Student: The target is a HEPN domain-containing protein from Alphaproteobacteria: MAEAYNQSALRHYFDSEKLADLGRFDNAGHLIGFAAECALKHAFAIMEPVNSPRVHLPDLANALLKHVKSRNSQETALRNLLAQTKGGFFDDWRVAARYEIDGLVDQATYRKWRGLAQRAIGAAGLRP

The starting minibinder is: SAEEIAREKARQMIEDAGGELKVPGLNDEQLVERLVELALERYAEKKAEDPGAPSSDEELRRFILMEVMYVNPEVIAEAEKEAA

In silico complex, binder last:
């Protein structure tokens, strides 16, 4: 389970970069949100023996915050990312956006989300 | 080269963070070089464990990018506070 989230997070991350290089920010933005979700689900699976809640971002970040205890540097970094990110952690991202018209996500929004996903991948301890 | 790839990724991570990715005592350029150093140490360890990988330029790029993200400066900063 944790290994599957690790591989899935990285796949979504790198695929999102390829789409962004082509200027396809709507789908790149969608995939980058899934990369962040996989990172958080990985952290959840490590911290709670029971599987994470079946919710998407942004709610997933709020659910994880209730379980992060800051017992080490990894957990503290994760808590700070989820709780103290200016503008919120993926607060403007929606899973239902995949049904929306083109042009809703621009490069600046994608780069903001990519930065959050990168930080989540590192803070969630995805590396086996 | 692995070093060039790591440096470009580290710089991009800091830019994307918009000023939120900080380690006390390091300016941005120093942080880039610290991330590169740590990522290359991880690459060398992995290369020693599996000399046949990475087997392509794309696999090398992906591996280095992963290691830079995993070295995460926020975790480093918190670990240094705990050691103090």
């Amino acid at each position: 389970m944790a290994e599957a989230y690790n591989q899935s997070a990285l796949r979504h991350y790198f695929d999102s970069e390829k789409l962004a290089d082509l200027g396809r920010f709507d789908n790149a933005g969608h995939l980058i949100g899934f990369a962040a979700e996989c990172a958080l689900k990985h952290a959840f699976a490590i911290m709670e023996p029971v599987n994470s809640p079946r919710v998407h971002l942004p709610d997933l970040a709020n659910a994880l915050l209730k379980h992060v205890k800051s017992r080490n540097s990894q957990e503290t970094a994760l808590r700070n990312l989820l709780a103290q990110t200016k503008g919120g952690f993926f607060d403007d991202w929606r899973v239902a956006a995949r049904y929306e018209i083109d042009g809703l996500v621009d490069q600046a929004t994608y780069r903001k989300w990519r930065g959050l996903a990168q930080r989540a991948i590192g803070a969630a301890g995805l590396r086996p | 080269s692995a070093e060039e790839i790591a440096r470009e990724k580290a710089r991009q991570m800091i830019e994307d963070a918009g000023g939120e990715l900080k380690v006390p005592g390091l300016n941005d350029e120093q942080l880039v070089e610290r991330l590169v150093e740590l990522a290359l140490e991880r690459y060398a360890e992995k290369k020693a464990e599996d000399p046949g990988a990475p087997s392509s330029d794309e696999e090398l790029r992906r591996f280095i990018l992963m290691e830079v993200m995993y070295v995460n400066p926020e975790v480093i900063a918190e670990a240094e506070k705990e050691a103090a």

Tutor: Every structure and binding outcome here is a computed prediction, not an experimental measurement.

Student: Is binding preserved in the binder's Y70R, A77E mutant?

Tutor: Preserved and improved, the prediction says. Both positions are in helix 3. Y70 lies against target L126 and R127, whereas R70 just puts a positive charge near R127, which hardly explains a gain. E77 reaches target S73, where alanine has no steady contact, and binder P73 settles against target G122. Either substitution could be responsible. This mutant becomes the parent sequence.

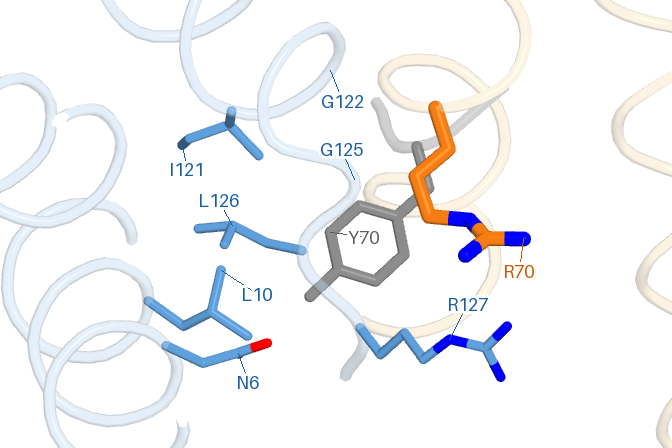
Y70R near target G125, L126 and R127, with the old side chain gray, the new one orange and target residues blue. Each close-up shows one of several predicted models, with close polar atoms joined by dashes; the text counts only contacts that most of the models share.

Student: Would E20D with N72L bind more weakly than the parent sequence, or more strongly?

Tutor: More strongly, by prediction. In the binder's loop, E20 hydrogen-bonds to the backbone of target K86 and forms a salt bridge with target R119; the shorter D20 only grazes them. Position 72 in helix 3 skims R119 either way. The benefit may be indirect, since binder R61 gains a salt bridge with target E17 and binder P73 meets target A77. Both substitutions carry forward.

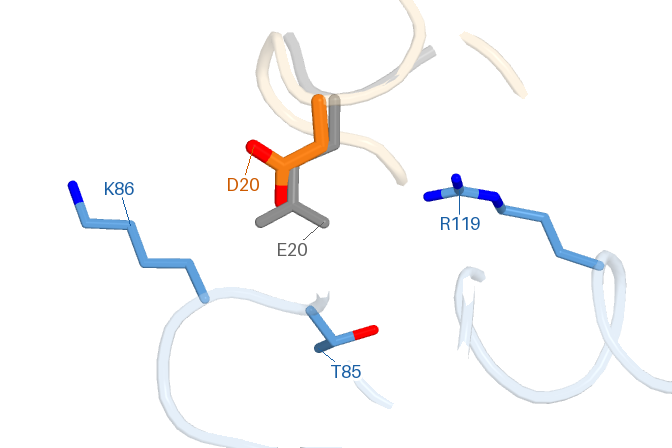
E20D beside target T85, K86 and R119.

Student: Do R62G and L72F disrupt association with the target?

Tutor: Yes, predicted association is weakened. R62, in helix 3, rests against target F14, and glycine leaves little to cover that ring. It also tends to destabilize helices. F72 makes fuller contact with target R119 than leucine does, so I suspect R62G more. The parent sequence stays.

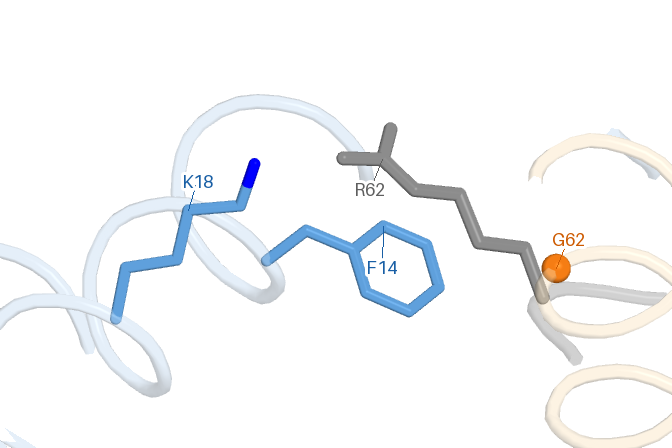
R62G near target F14 and K18.

Student: How would you characterise the outcome of R62D with E74D?

Tutor: Impaired binding is predicted. D62 still contacts target F14, and position 74 in helix 3 brushes target S73 as before, so the contacts offer no clear cause. Aspartate may cover an aromatic ring less well than a long arginine, and both substitutions are less favorable in a helix. Neither is kept.

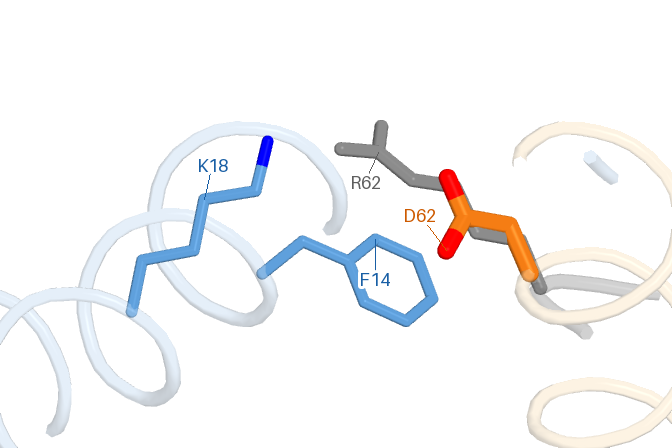
R62D near target F14 and K18.

Student: Does the L21F, E77K mutant hold onto the target as well as before?

Tutor: No, it is expected to hold far less well. F21 in the loop presses on target R119, which leucine only grazes, and K77 keeps the contact with target S73. Binder R61 loses its salt bridge to target E17. The bulkier ring or the reversed charge might shift the fit, but I can't separate them, and both are dropped.

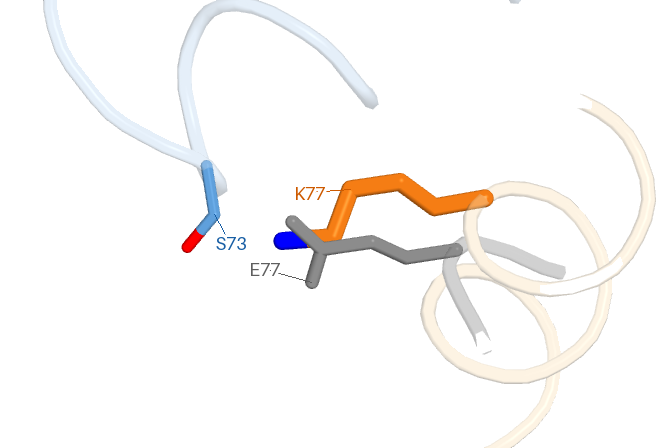
E77K beside target S73.

Student: Any binding penalty from M13L with E67Q?

Tutor: None; the prediction is a bonus. Position 13 in helix 1 skims target Q118 either way, while Q67 in helix 3 makes a faint new contact with target P128. Around them, binder L65 gains packing on target Y13, binder M66 on target R127, and binder E58 pairs with target K18. Binder K9 and Q12 lose hydrogen bonds, so better seating of helix 3 may outweigh losses in helix 1. This is the new parent sequence.

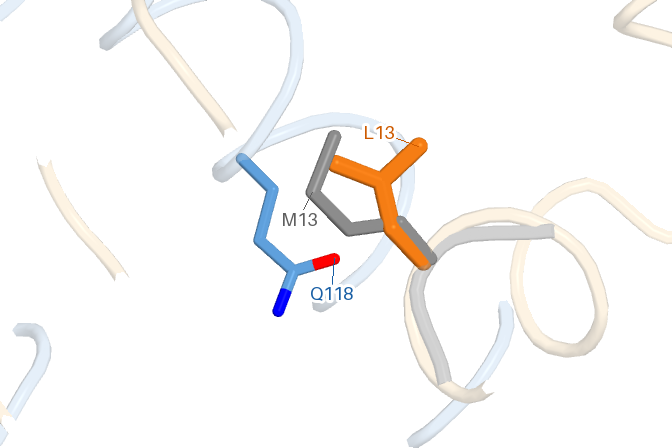
M13L beside target Q118.

Student: Is binding preserved with E58L and E77A?

Tutor: Yes, essentially preserved in the prediction. L58, in helix 3, gives up the salt bridge to target K18, and A77 loses a light touch on target S73. Binder P73 gains contact with target G122. Neither glutamate seems essential, perhaps because water competes for exposed polar groups. With no gain, the parent sequence stays.

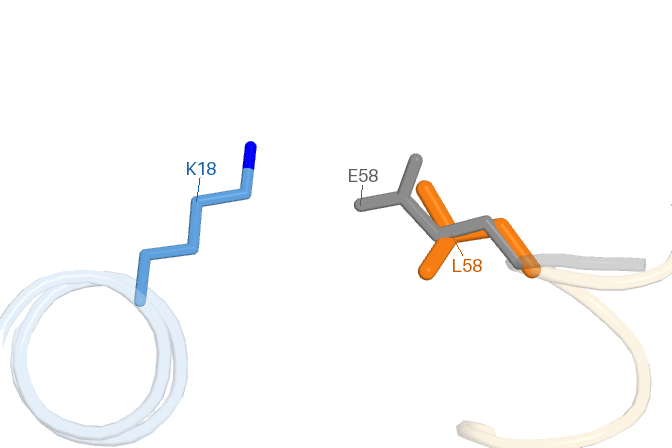
E58L near target K18.

Student: Would Q12Y with L72Y bind more weakly or more strongly?

Tutor: Far more weakly, in all likelihood: no reliable bound arrangement is predicted. In the parent sequence, Q12 in helix 1 lies against target R114, and L72 is at the edge of target R119. Either tyrosine might crowd its surroundings, but there are no trustworthy new contacts to check. Both are discarded.

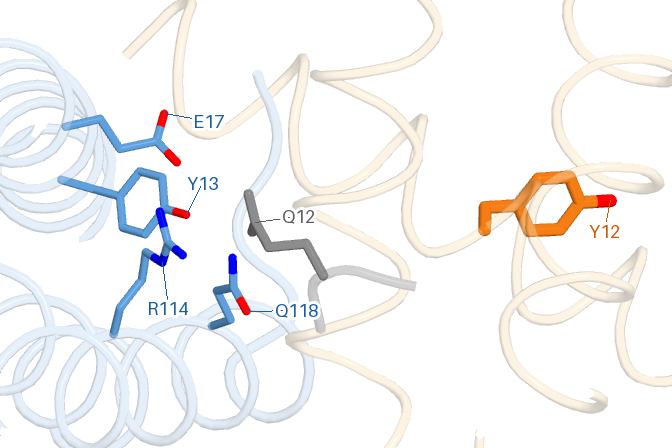
Q12Y, laid onto the parent sequence's pose, near target Y13, E17, R114 and Q118.

Student: Do D16N and M69Y disrupt association?

Tutor: Yes, severely, and the predicted placement of the binder becomes uncertain. D16 in helix 1 forms salt bridges with target R111 and R114, which neutral asparagine cannot do. M69 in helix 3 fits against target Q118 and I121, where a rigid ring may be too large. Either could account for it, and neither is kept.

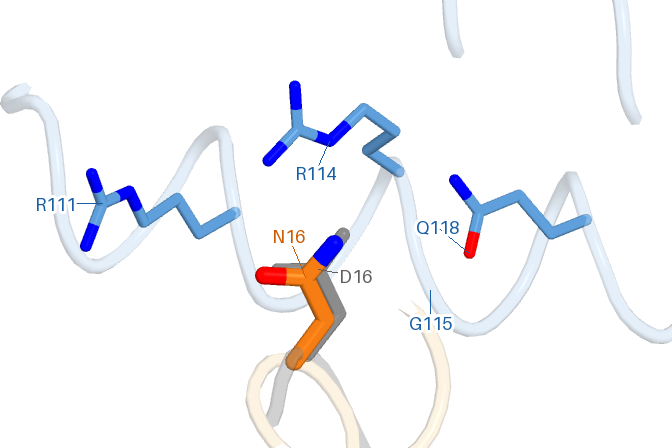
D16N near target R111, R114, G115 and Q118.

Student: What is the outcome of L21M with R70E?

Tutor: Greatly impaired binding, as modelled. Methionine lies on target R119, as L21 now does. In the current parent sequence, R70 hydrogen-bonds to the backbone of target G125 and L126. Glutamate cannot donate such bonds and only brushes target G122, while binder F63 and M66 lose packing along target L126 to P128. An acid might seem suited to nearby target R127, but the backbone bonds appear to matter more. The parent sequence stays.

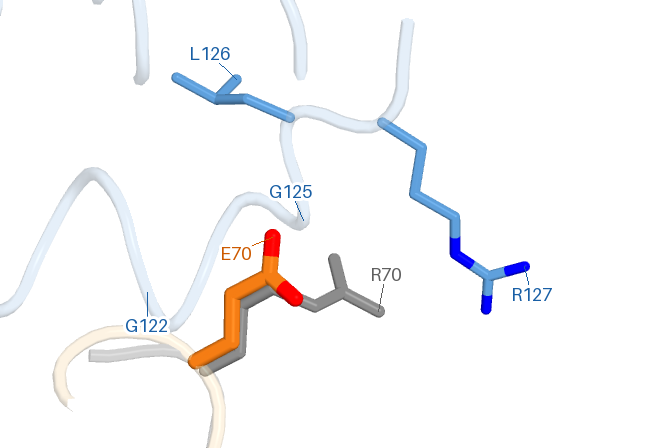
R70E near target G122, G125, L126 and R127.

Student: Does the E15D, E77S mutant hold on as well as the parent sequence?

Tutor: Yes, just as well by prediction. Shortening E15 in helix 1 removes its salt bridge to target R111, and S77 loses the faint contact with target S73. Binder D16 still pairs with R111, which may make E15 dispensable. Nothing improves, so nothing carries forward.

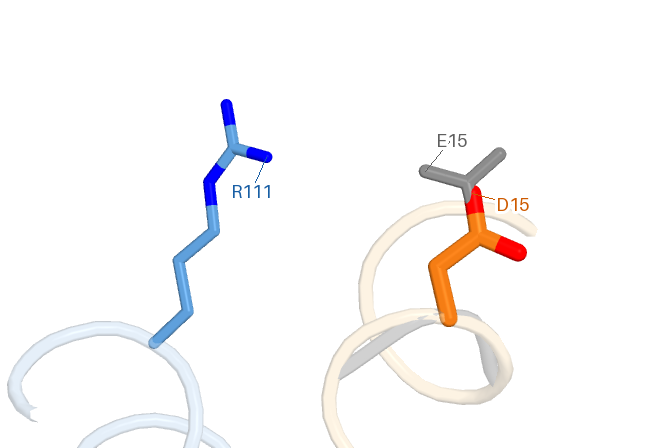
E15D near target R111.

Student: Any penalty from D16V with R62Y?

Tutor: Yes, a large predicted penalty, with no dependable docking arrangement. Valine cannot replace D16's salt bridges to target R111 and R114, and tyrosine changes the side chain covering target F14. Both mutants lacking the charge at 16 fare badly, though each carries another suspect substitution. The parent sequence stays.

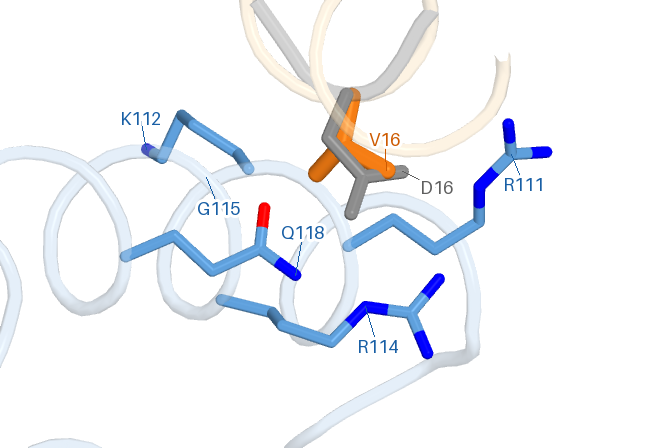
D16V, laid onto the parent sequence's pose, near target R111, R114, G115 and Q118.

Student: Is binding preserved with R70Y and E77A?

Tutor: No, predicted binding is reduced. These restore the starting residues. Y70 bonds to the backbone of target L126 and lies against L126 and P128, but misses the bond to target G125. Binder F63 and M66 also lose packing, while position 77 skims target S73 either way. Since E77A is tolerated alongside E58L, the loss probably comes from removing R70, which we keep along with E77.

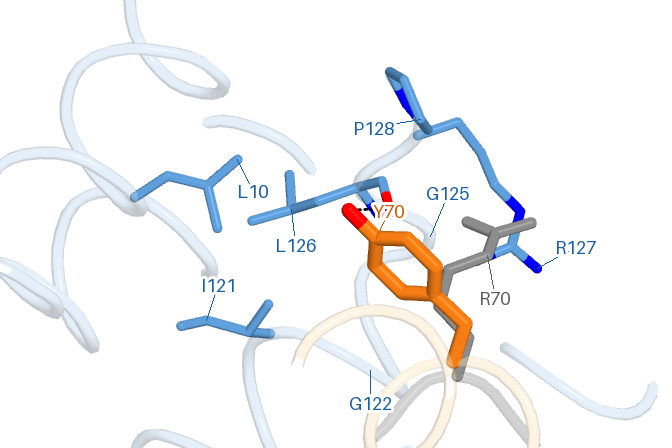
R70Y near target I121, G125, L126, R127 and P128.

Student: Would R62L with E77N bind more weakly or more strongly?

Tutor: Much more weakly, the prediction suggests. L62 contacts target F14 and also P128, and N77 brushes target S73 and T76. Yet binder E15 and D16 both lose their salt bridges to target R111, despite new contacts from binder K9 and M69. Position 77 tolerates alanine and serine, so I suspect leucine shifts how the binder sits. Neither is kept.

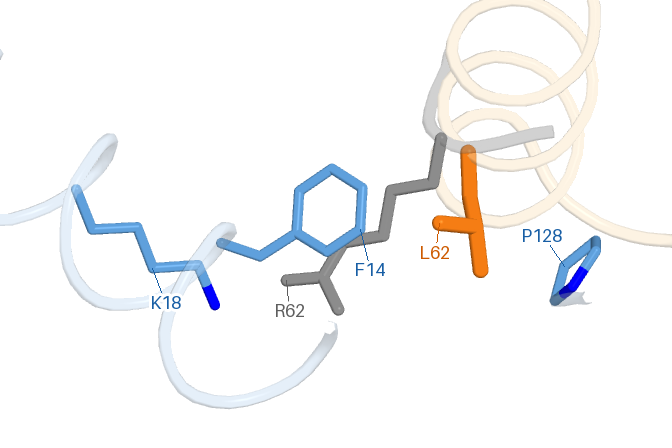
R62L near target F14, K18 and P128.

Student: Do L13T and M69Q disrupt association?

Tutor: Yes, association is computed to weaken. T13 grazes target Q118 as leucine does. Q69 keeps contact with Q118 but loses target I121, plausibly because a polar amide suits that hydrophobic side chain poorly. Binder Q12 and D16 gain hydrogen bonds to Q118, but the salt bridges to target R111 and binder R70's bond to target G125 disappear. The parent sequence stays.

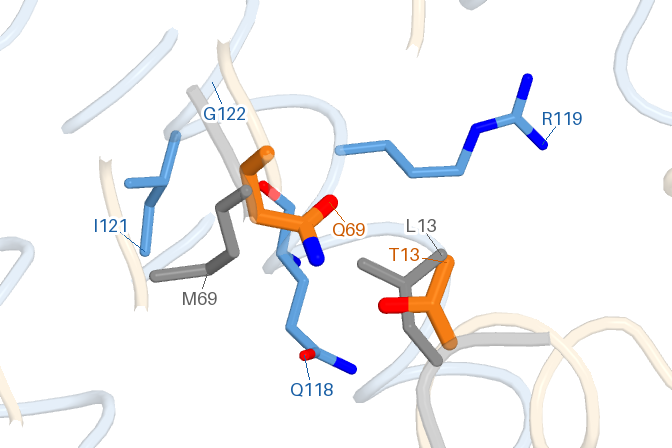
M69Q and L13T near target Q118, R119, I121 and G122.

Student: How would you characterise L21Y with E80W?

Tutor: Predicted binding is greatly impaired. Y21 still lies on target R119, while W80 in helix 3 loses glutamate's slight contact with target N80. Binder R70 loses its backbone bonds to target G125 and L126, so added bulk may displace the binder. Every mutant replacing L21 fares far worse, though none changes it alone. Both substitutions are dropped.

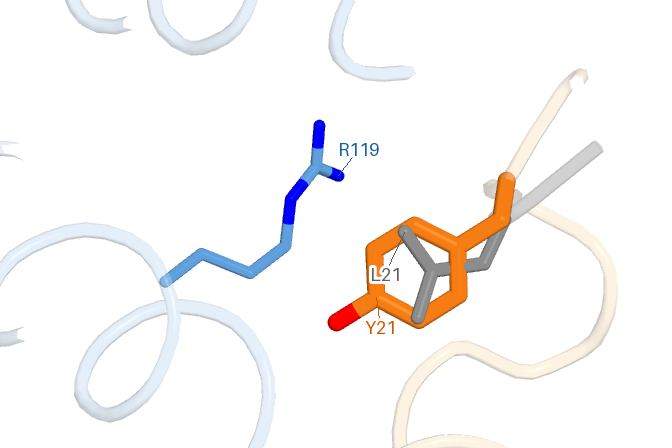
L21Y beside target R119.

Student: Does the D20T, P73G mutant hold on as well as before?

Tutor: No, its predicted hold is much weaker. In the current parent sequence, D20 hydrogen-bonds to the backbone of target K86; T20 bonds to target R119 instead. G73 loses proline's light contacts with target A77, G122 and A123, and may loosen helix 3. Either change could matter, and neither is kept.

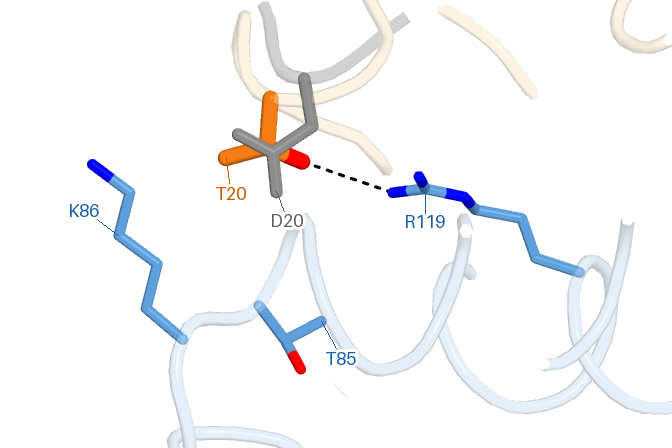
D20T near target T85, K86 and R119.

Student: Which design is best overall?

Tutor: The parent sequence carrying M13L, E20D, E67Q, Y70R, N72L and A77E. It has a confidently modelled interface and is predicted to bind far better than the start: SAEEIAREKARQLIEDAGGDLKVPGLNDEQLVERLVELALERYAEKKAEDPGAPSSDEELRRFILMQVMRVLPEVIEEAEKEAA

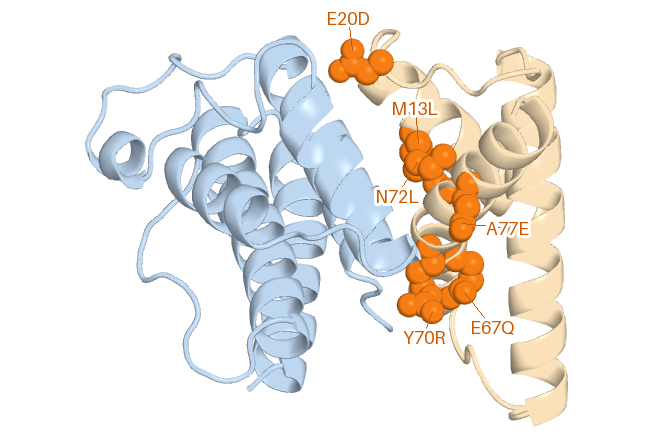
The final complex, with the target pale blue, the binder pale orange and side chains that differ from the start as orange spheres.

Student: So what does this target want from a binder?

Tutor: The predictions favor a largely hydrophobic face on helix 3. Binder L65 covers target Y13 and F14, M66 reaches target L10, I121 and L126 to P128, binder F63 meets target P128, and binder M69 fits target Q118 and I121. Arginines flank this face: binder R62 on target F14, and binder R70 donating hydrogen bonds to the backbone of target G125 and L126, despite the nearby positive charge.

Elsewhere, they favor an acid at binder 16 for target R111 and R114, binder Q12 against R114, binder D20 at the target K86 backbone, and leucine at binder 21 against target R119. The binder's glutamates at 15, 58 and 77 look more negotiable.

Because substitutions come in pairs, the warnings are inferences. The predictions argue against neutralizing D16, replacing R62 or R70, putting a polar or aromatic residue at 69, adding rings at 12, 21 or 72, and placing glycine in helix 3. A new local contact seems to be worth little if the rest of the interface slips.